Client: What surface does this nanobody cover on its target, a bacterial DUF2971 domain-containing protein?

The target sequence is: MKLYKYKSLANLWHVLDLVLNQRLYCAHWSTLNDPLEGRYEIFLGNKPSKLESIMVSRIEQARNGFRIASLSAAATNFLLWSHYADGHKGVAIEVDIPEDHPELTKVTYSPFSSIFSEKAQTQEDMRHLFNGKGEEWAYEEEYRIITDRQYFDLPSKPSRLLLGPMVPDEQAALLRKALFGHIEIVTMELDRMQGILVVVGPTPSLQPSMQALGVVGG

The starting nanobody is: QVQLVESGGGVVQPGRSLRLSCAASGSIDDFFLMGWYRQAPGKQRELVASIITPIGLINYADSVKGRFTISRDNSKNTMYLQMNSLKPEDTAVYYCYARPWGSGSSRPTSENQYWGQGTQVTVSS

Here is the predicted structure of the unmutated complex.
């Protein structure tokens, strides 16, 4: 399935690493933007059993061992570009991951109260720590890589890099030179009538003679 | 050095059930990911079911959802695949798979993943 990783160009090295090394950086769950994600409350009685104590220790070990990369199924949502692509001055990288990949999961959206329920007291309930989010975030259409590793190797090379509509022309030109032959680069434009982003063609300022090794104008 | 041994394969009629077992020579709590793959003649190996073992996060292939159930018994170091409502299309060699915690790479290699030898499942039409 097609999924999108939003990135700022303020750290160009991370964009190049994703594309050229074909991998996703996976961060500790505590870096997620919903303050309730990866949080849980365990309601133990005044005298917790040895089994309950072992269960709490396993939950804490799992939290400390997991890393997450966040992706979206949405390429055109204005808020995603605003929040995660440096106010439309960044990029989105299109990747293709099998929908049934063992480490890929779709985020489940629910009312806030179900995240704080007593459900987190069992191993079967631990799923909500890492794939659950409040309904207010449903517009993200989020998928997650859940792994024990700092990097997730992509099953196939990234297919497109989507340039935000506010990317400066000289940055776009440099990026097209640096990634020539590695990924298709397309430009996004704001559709003011619909309040969404749409894909336009490649920028013509990098003319056909540029298909060879980044020579501009000839 | 972990060994995975599958059992429970066989020949069954359509609509019947089988239960596959995968016994591990070590603790299954040392695995991050366990699962079942299958390979039909002339086809590529495909995922059937997987579990991220510490948290019980389960994925199924669309073709088996609602019919197959993955589970494990930590006291026996054994993973199971309950296969209900079997179809001729389920005919394949079924492989047990495991990946240890902290194997150092996200790409599978012979040094950071384990496969069983496979068990044949045949659903006669």
């Amino acid at each position: 399935m097609k999924l999108y990783k939003y990135k700022s160009l303020a750290n160009l090295w991370h964009v190049l690493d994703l594309v050229l090394n074909q991998r996703l950086y996976c961060a500790h769950w505590s870096t997620l933007n919903d303050p309730l994600e990866g949080r849980y409350e365990i309601f133990l009685g005044n005298k917790p059993s040895k089994l309950e104590s072992i269960m709490v220790s396993r939950i804490e070990q799992a939290r400390n061992g997991f890393r997450i990369a966040s992706l979206s199924a949405a390429a055109t949502n204005f808020l995603l570009w605003s929040h995660y692509a440096d106010g439309h001055k960044g990029v989105a990288i299109e990747v293709d991951i099998p929908e049934d990949h063992p480490e890929l999961t779709k985020v489940t959206y629910s009312p806030f109260s179900s995240i704080f329920s007593e459900k987190a007291q069992t191993q079967e309930d631990m799923r909500h720590l890492f794939n659950g989010k409040g309904e207010e975030w449903a517009y993200e259409e989020e998928y997650r890589i859940i792994t024990d590793r700092q990097y997730f190797d992509l099953p196939s090379k990234p297919s497109r890099l989507l340039l935000g509509p506010m990317v400066p022309d000289e940055q776009a030109a440099l990026l097209r030179k640096a990634l020539f032959g590695h990924i298709e680069i397309v430009t996004m434009e704001l559709d003011r009538m619909q309040g969404i982003l749409v894909v336009v063609g490649p920028t013509p300022s990098l003319q056909p003679s540029m298909q060879a090794l980044g020579v501009v104008g000839g | 050095q972990v060994q995975l041994v599958e059992s429970g394969g066989g020949v069954v009629q359509p609509g019947r059930s089988l239960r596959l077992s995968c016994a591990a020579s070590g603790s299954i709590d040392d695995f991050f990911l366990m699962g079942w793959y299958r390979q039909a003649p002339g086809k590529q190996r495909e995922l059937v079911a997987s579990i991220i073992t510490p948290i019980g996060l389960i994925n199924y292939a669309d073709s088996v959802k609602g019919r197959f159930t993955i589970s494990r018994d930590n006291s026996k170091n054994t993973m199971y695949l309950q296969m209900n409502s079997l179809k001729p299309e389920d005919t394949a060699v079924y492989y047990c798979y495991a990946r240890p915690w902290g194997s150092g790479s996200s790409r599978p290699t012979s040094e950071n993943q384990y496969w069983g030898q496979g068990t044949q499942v045949t659903v006669s039409s």

Consultant: It covers a patch of helices, strands and loops, including the target's Phe66, Pro102, Glu103 and Asp148. Numbering runs sequentially along each chain, with no antibody scheme. All structures and binding changes here are computed, and none is confirmed by measurement.

Client: What does I52Y do in CDR2?

Consultant: Predicted affinity decreases sharply. The binder's Ile52 rests against the target's Phe66 and Ile146, whereas the tyrosine design has no reliable pose. The ring is probably too bulky for this hydrophobic spot.

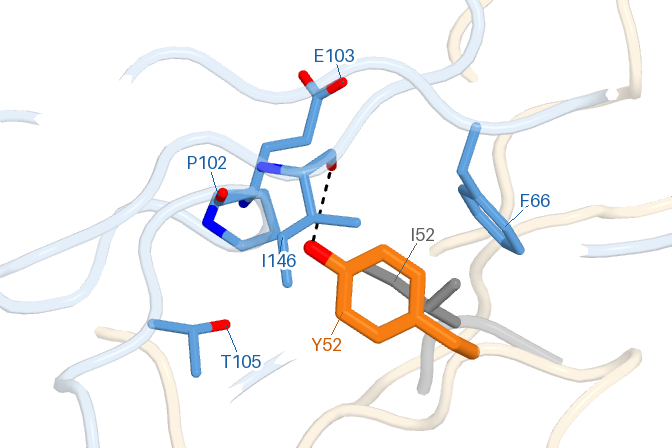
I52Y near the target's Phe66 and Ile146, with the old side chain gray, the new one orange and target residues blue. Dashes in these pictures mark polar contacts in a single prediction; a bond that most other predictions lack is treated as absent in the text.

Client: And G102L with S105Q in CDR3?

Consultant: The pair is expected to enhance affinity and becomes the running best. Leu102 keeps glycine's backbone hydrogen bond to the target's Asp148 and takes over packing against Arg149 from the binder's Arg99. Ser105 only grazed the target, but Gln105 hydrogen-bonds to its Gln150, as does the binder's Gly104, backbone to backbone. Either replacement could be responsible.

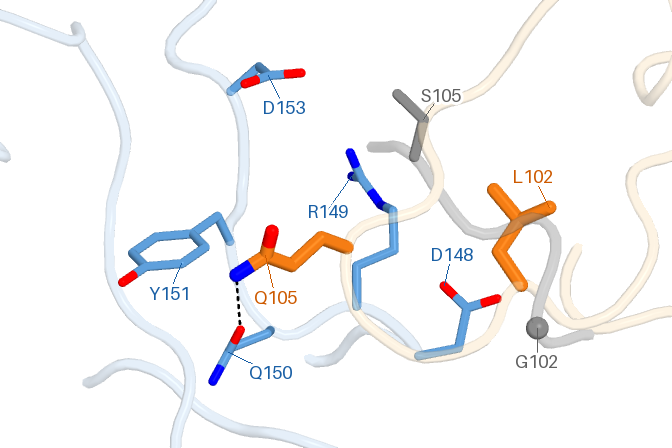
G102L and S105Q beside the target's Asp148, Arg149 and Gln150.

Client: How about L33Y with G56Q?

Consultant: This design scores far below the running best, and its placement is uncertain. Leu33 in CDR1 lay against the target's Pro102, while Gly56 in CDR2 skimmed Gln123 and Arg127. Either larger side chain might crowd the interface.

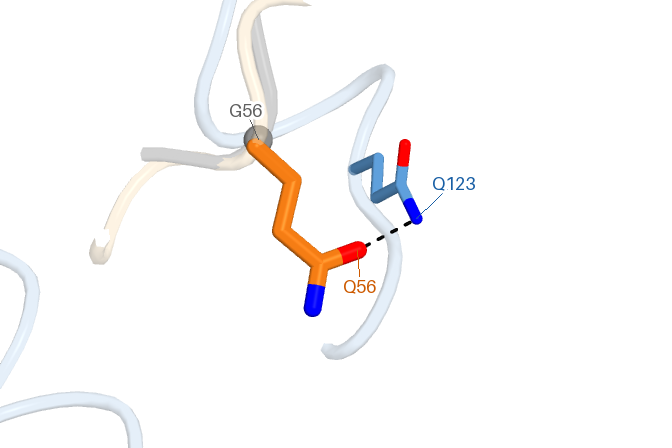
G56Q near the target's Gln123.

Client: What about L33N alone?

Consultant: The predicted effect is strongly negative, with no dependable pose. Asparagine is near leucine in size but polar, so the target's Pro102 seems to prefer a nonpolar partner.

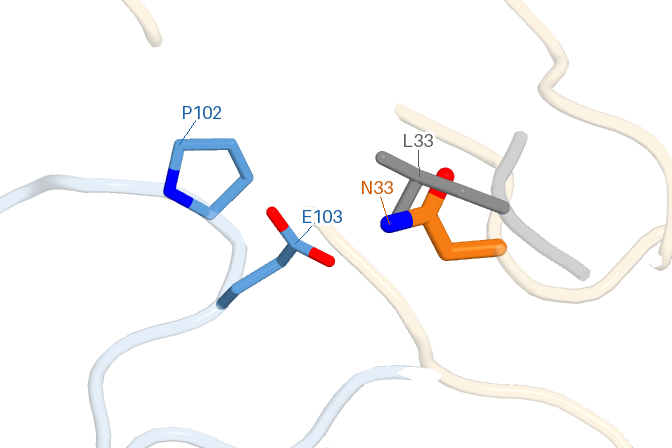
L33N beside the target's Pro102 and Glu103.

Client: How does W101Y fare in CDR3?

Consultant: It is expected to reduce affinity. Tryptophan covers the target's Gly65, Phe66 and Asp148, while tyrosine keeps only Asp148. The smaller ring apparently cannot span the patch.

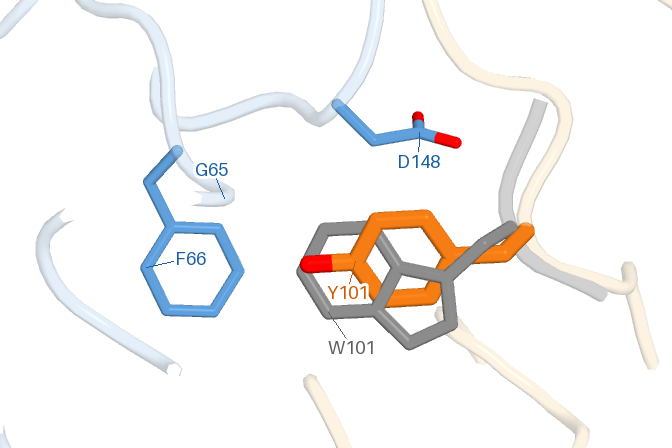
W101Y with the target's Gly65, Phe66 and Asp148.

Client: And R99T, in the same loop?

Consultant: Predicted affinity decreases steeply, and no convincing complex emerges. The binder's Arg99 forms salt bridges with the target's Glu103 and Asp148, which short, neutral threonine cannot do. That pairing probably outweighs any repulsion from the target's nearby Arg149.

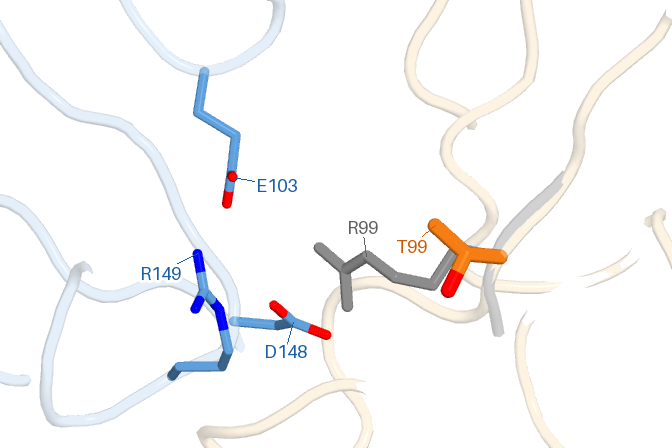
R99T laid onto the earlier pose, near the target's Glu103, Asp148 and Arg149.

Client: What happens with L57V, S106P and R107Y?

Consultant: Together they score far below the running best, without a trustworthy pose. Leu57 in CDR2 contacted the target's Thr105 and Arg127. In CDR3, Ser106 brushed Arg149 and Arg107 paired with Asp153. Losing that salt bridge or stiffening the loop could contribute, but the causes cannot be separated.

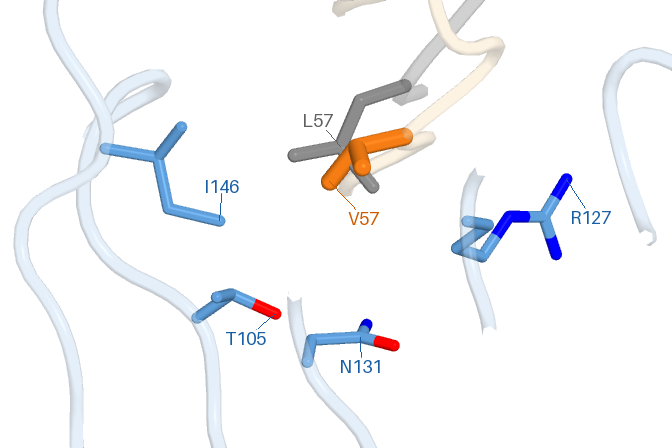
L57V near the target's Thr105, Arg127, Asn131 and Ile146.

Client: What about I55K in CDR2?

Consultant: It is expected to reduce affinity greatly, and the pose becomes unreliable. Isoleucine nestles among the target's Phe66, Met126 and Phe130, where burying a charge is likely costly.

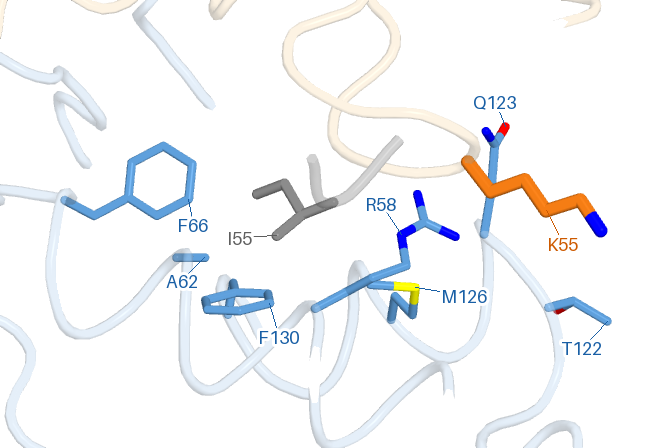
I55K laid onto the earlier pose, near the target's Phe66, Met126 and Phe130.

Client: And S50R, I51R and I58A, all in CDR2?

Consultant: The predicted effect is heavily negative, with no clear binding arrangement. Ser50 sat against the target's Pro102, Ile51 hardly reached Gln123, and Ile58 had no lasting contact. Arginine may crowd the interface, or the isoleucines may support the nanobody's own fold.

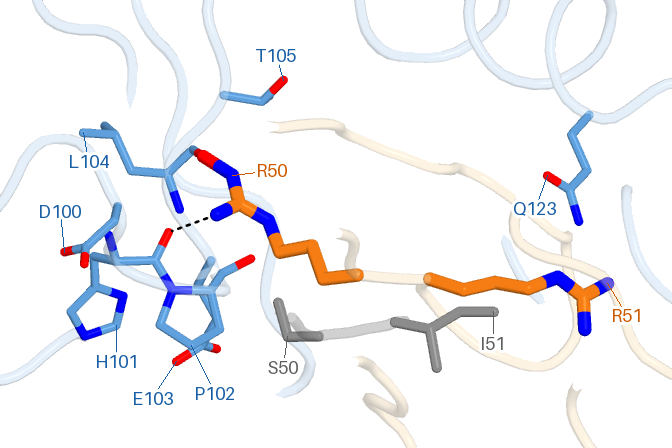
S50R and I51R with the target's Pro102 and Gln123.

Client: How do I55L and N59L fare in that loop?

Consultant: Predicted affinity decreases sharply. Leu55 keeps the target's Phe66 and Phe130 but trades Met126 for Ala62. Asn59 hydrogen-bonded to the target backbone at His101, Pro102 and Leu104, whereas Leu59 merely touches Asp100. The binder's Ser50 also loses Pro102, and its Leu57 loses Thr105. The missing hydrogen bonds are a plausible cause, though neither replacement is isolated.

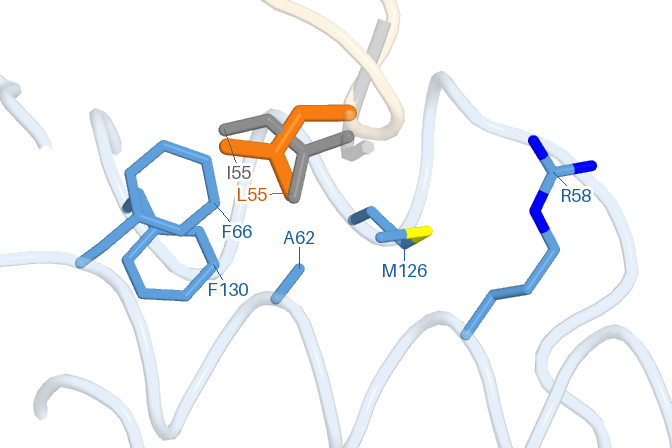
I55L near the target's Ala62, Phe66, Met126 and Phe130.

Client: What about I55S, L102K and P108E?

Consultant: The design scores far below the running best and cannot be placed reliably. Serine offers the target's Phe66, Met126 and Phe130 much less hydrophobic surface than isoleucine. In CDR3, Leu102 and Pro108 both leaned on the target's Arg149, which might repel a lysine. Any of these changes could contribute.

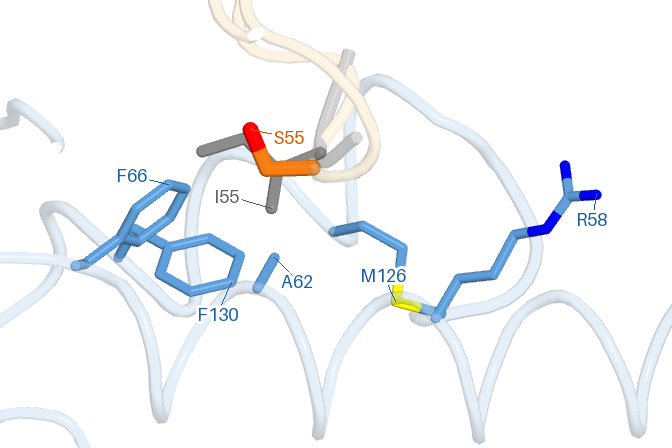
I55S near the target's Phe66, Met126 and Phe130.

Client: And F32G, L33A and N59A?

Consultant: These are expected to reduce affinity severely, and the pose is unresolved. Phe32 in CDR1 covered the target's Phe66, Glu103, Thr147 and Asp148, Leu33 met Pro102, and Asn59 held the neighboring backbone. Trimming them together presumably removes too much packing and hydrogen bonding.

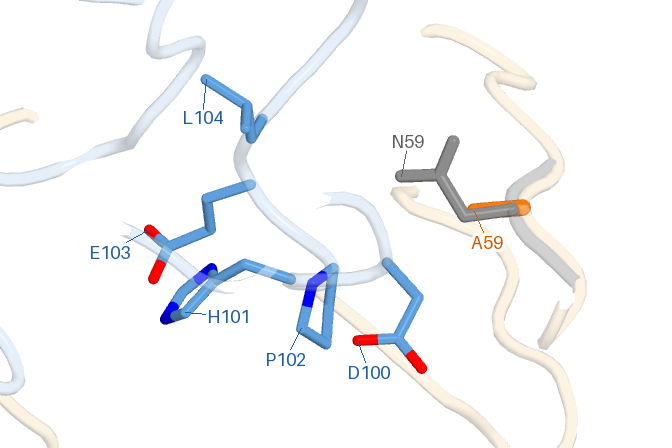
N59A laid onto the earlier pose, beside the target's His101, Pro102 and Leu104.

Client: What does T53Y do in CDR2?

Consultant: Predicted affinity is essentially unchanged, so threonine stays. It had no consistent contact, while tyrosine reaches the target's Gln123. The binder's Ile52 gains Glu103, and its Leu57 exchanges Arg127 for Ile146. Extra contact need not bring a benefit.

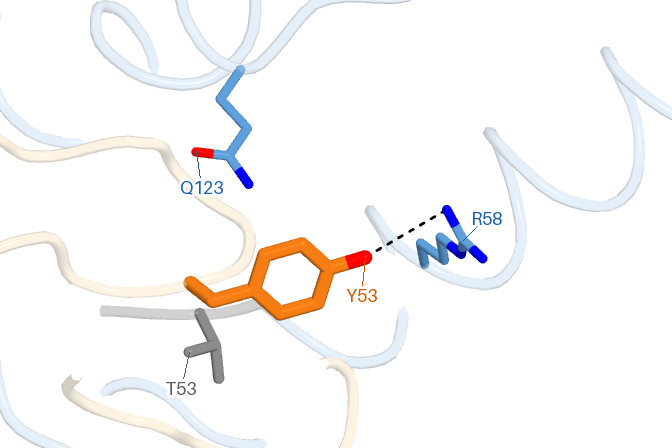
T53Y near the target's Arg58 and Gln123.

Client: How about L57N, G104P and P108V?

Consultant: The predicted effect is positive, and this becomes the running best. Asn57 gives up the target's Thr105, keeps Arg127 and hydrogen-bonds to Asn131. Pro104 retains glycine's backbone bond to Gln150 and adds contact with Arg67. Val108 meets Arg149 as proline did, and the binder's Ile55 gains Ile146. The new hydrogen bond may help, but no replacement can be credited alone.

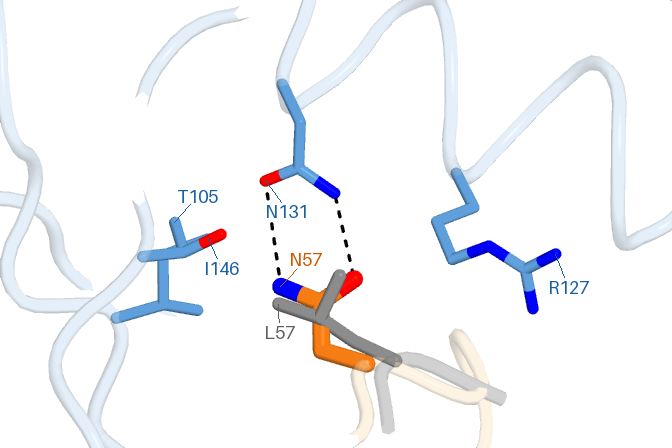
L57N near the target's Thr105, Arg127, Asn131 and Ile146.

Client: And P54L in CDR2?

Consultant: Predicted affinity increases, making this the running best. Proline contacted just the target's Phe66, while leucine also reaches Arg58, Gln61 and Ala62. The binder's backbone at Leu54 and Ile55 now hydrogen-bonds to the target's Gln123. Leucine probably fills space along the helix, and removing the proline ring may free the backbone to bond.

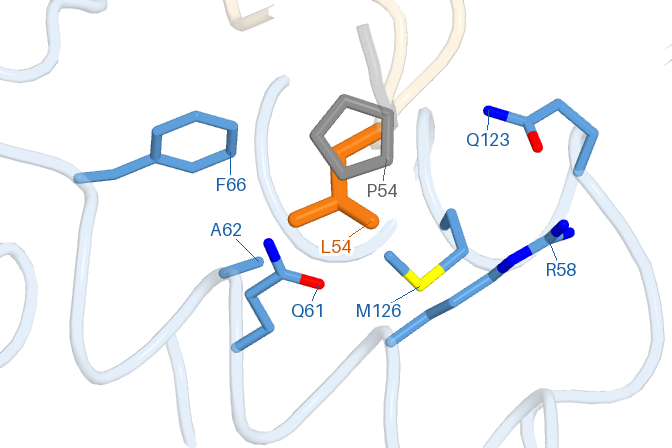
P54L with the target's Arg58, Gln61, Ala62, Phe66 and Gln123.

Client: What about D29E, F32K and S50Y?

Consultant: That design scores far below the running best, with no credible pose. Asp29 in CDR1 formed a salt bridge with the target's Arg58, Phe32 covered Phe66 and its neighbors, and Ser50 touched Pro102. Glutamate preserves the charge, so the lost aromatic ring or the added bulk at 50 seems a likelier cause.

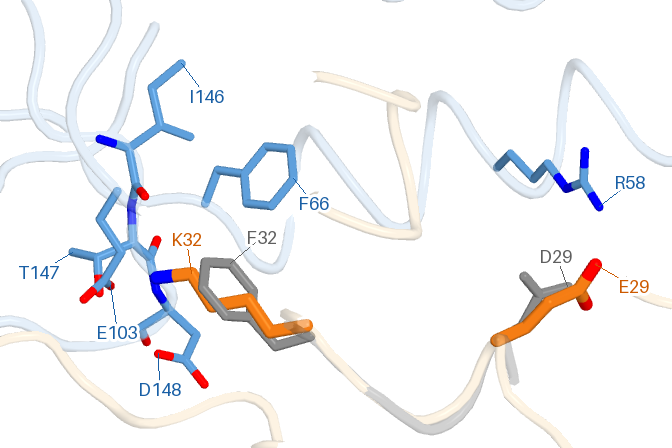
F32K and D29E laid onto the earlier pose, near the target's Arg58, Phe66 and Glu103.

Client: And P104S in CDR3?

Consultant: The predicted effect is about neutral, so proline stays. Serine keeps the backbone bond to the target's Gln150, although the binder's Asp29 loses its salt bridge to Arg58. Proline's ring appears dispensable here.

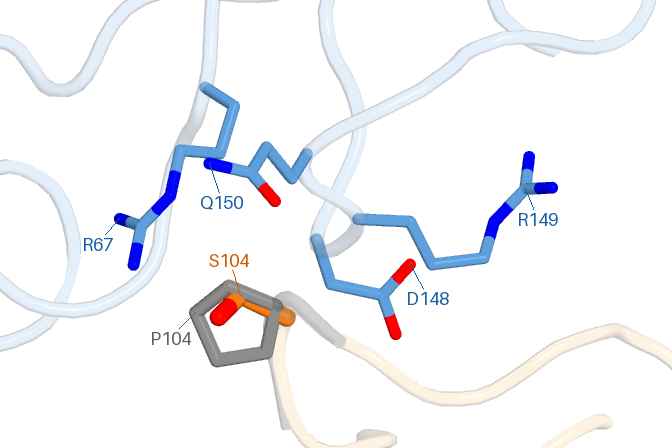
P104S beside the target's Arg67 and Gln150.

Client: Which design is best overall?

Consultant: The one carrying P54L, L57N, G102L, G104P, S105Q and P108V. It scores far above the start in predicted affinity, with a confidently modelled interface.

Its sequence is: QVQLVESGGGVVQPGRSLRLSCAASGSIDDFFLMGWYRQAPGKQRELVASIITLIGNINYADSVKGRFTISRDNSKNTMYLQMNSLKPEDTAVYYCYARPWLSPQSRVTSENQYWGQGTQVTVSS

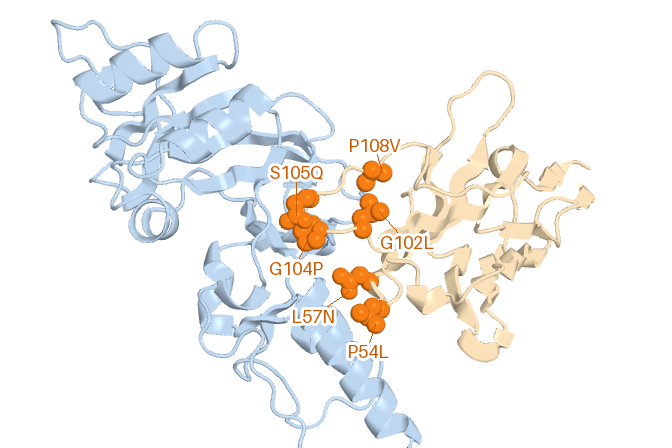
The whole final complex, with the target pale blue, the binder pale orange and the changed side chains as orange spheres.

Client: What does this target want from a binder?

Consultant: The predictions favor hydrophobic cover around the target's Phe66, supplied by the binder's Phe32, Ile52, Leu54, Ile55 and Trp101, with Leu33 against the target's Pro102. They favor the binder's Arg99 between the target's Glu103 and Asp148, and an amide at binder position 59 to bond with the target backbone.

Around the edge, the better-scoring designs pair the binder's Asn57 with the target's Asn131, and run CDR3 along the target's Asp148 to Gln150, with backbone bonds and nonpolar packing on Arg149. Binder positions 53 and 104 tolerate the alternatives tried.

The predictions argue against extra bulk at binder position 52, a polar residue at 33, a charge at 55, a smaller ring at 101 and losing the arginine at 99. Large side chains at 50 also look risky, though that evidence comes only from combined replacements.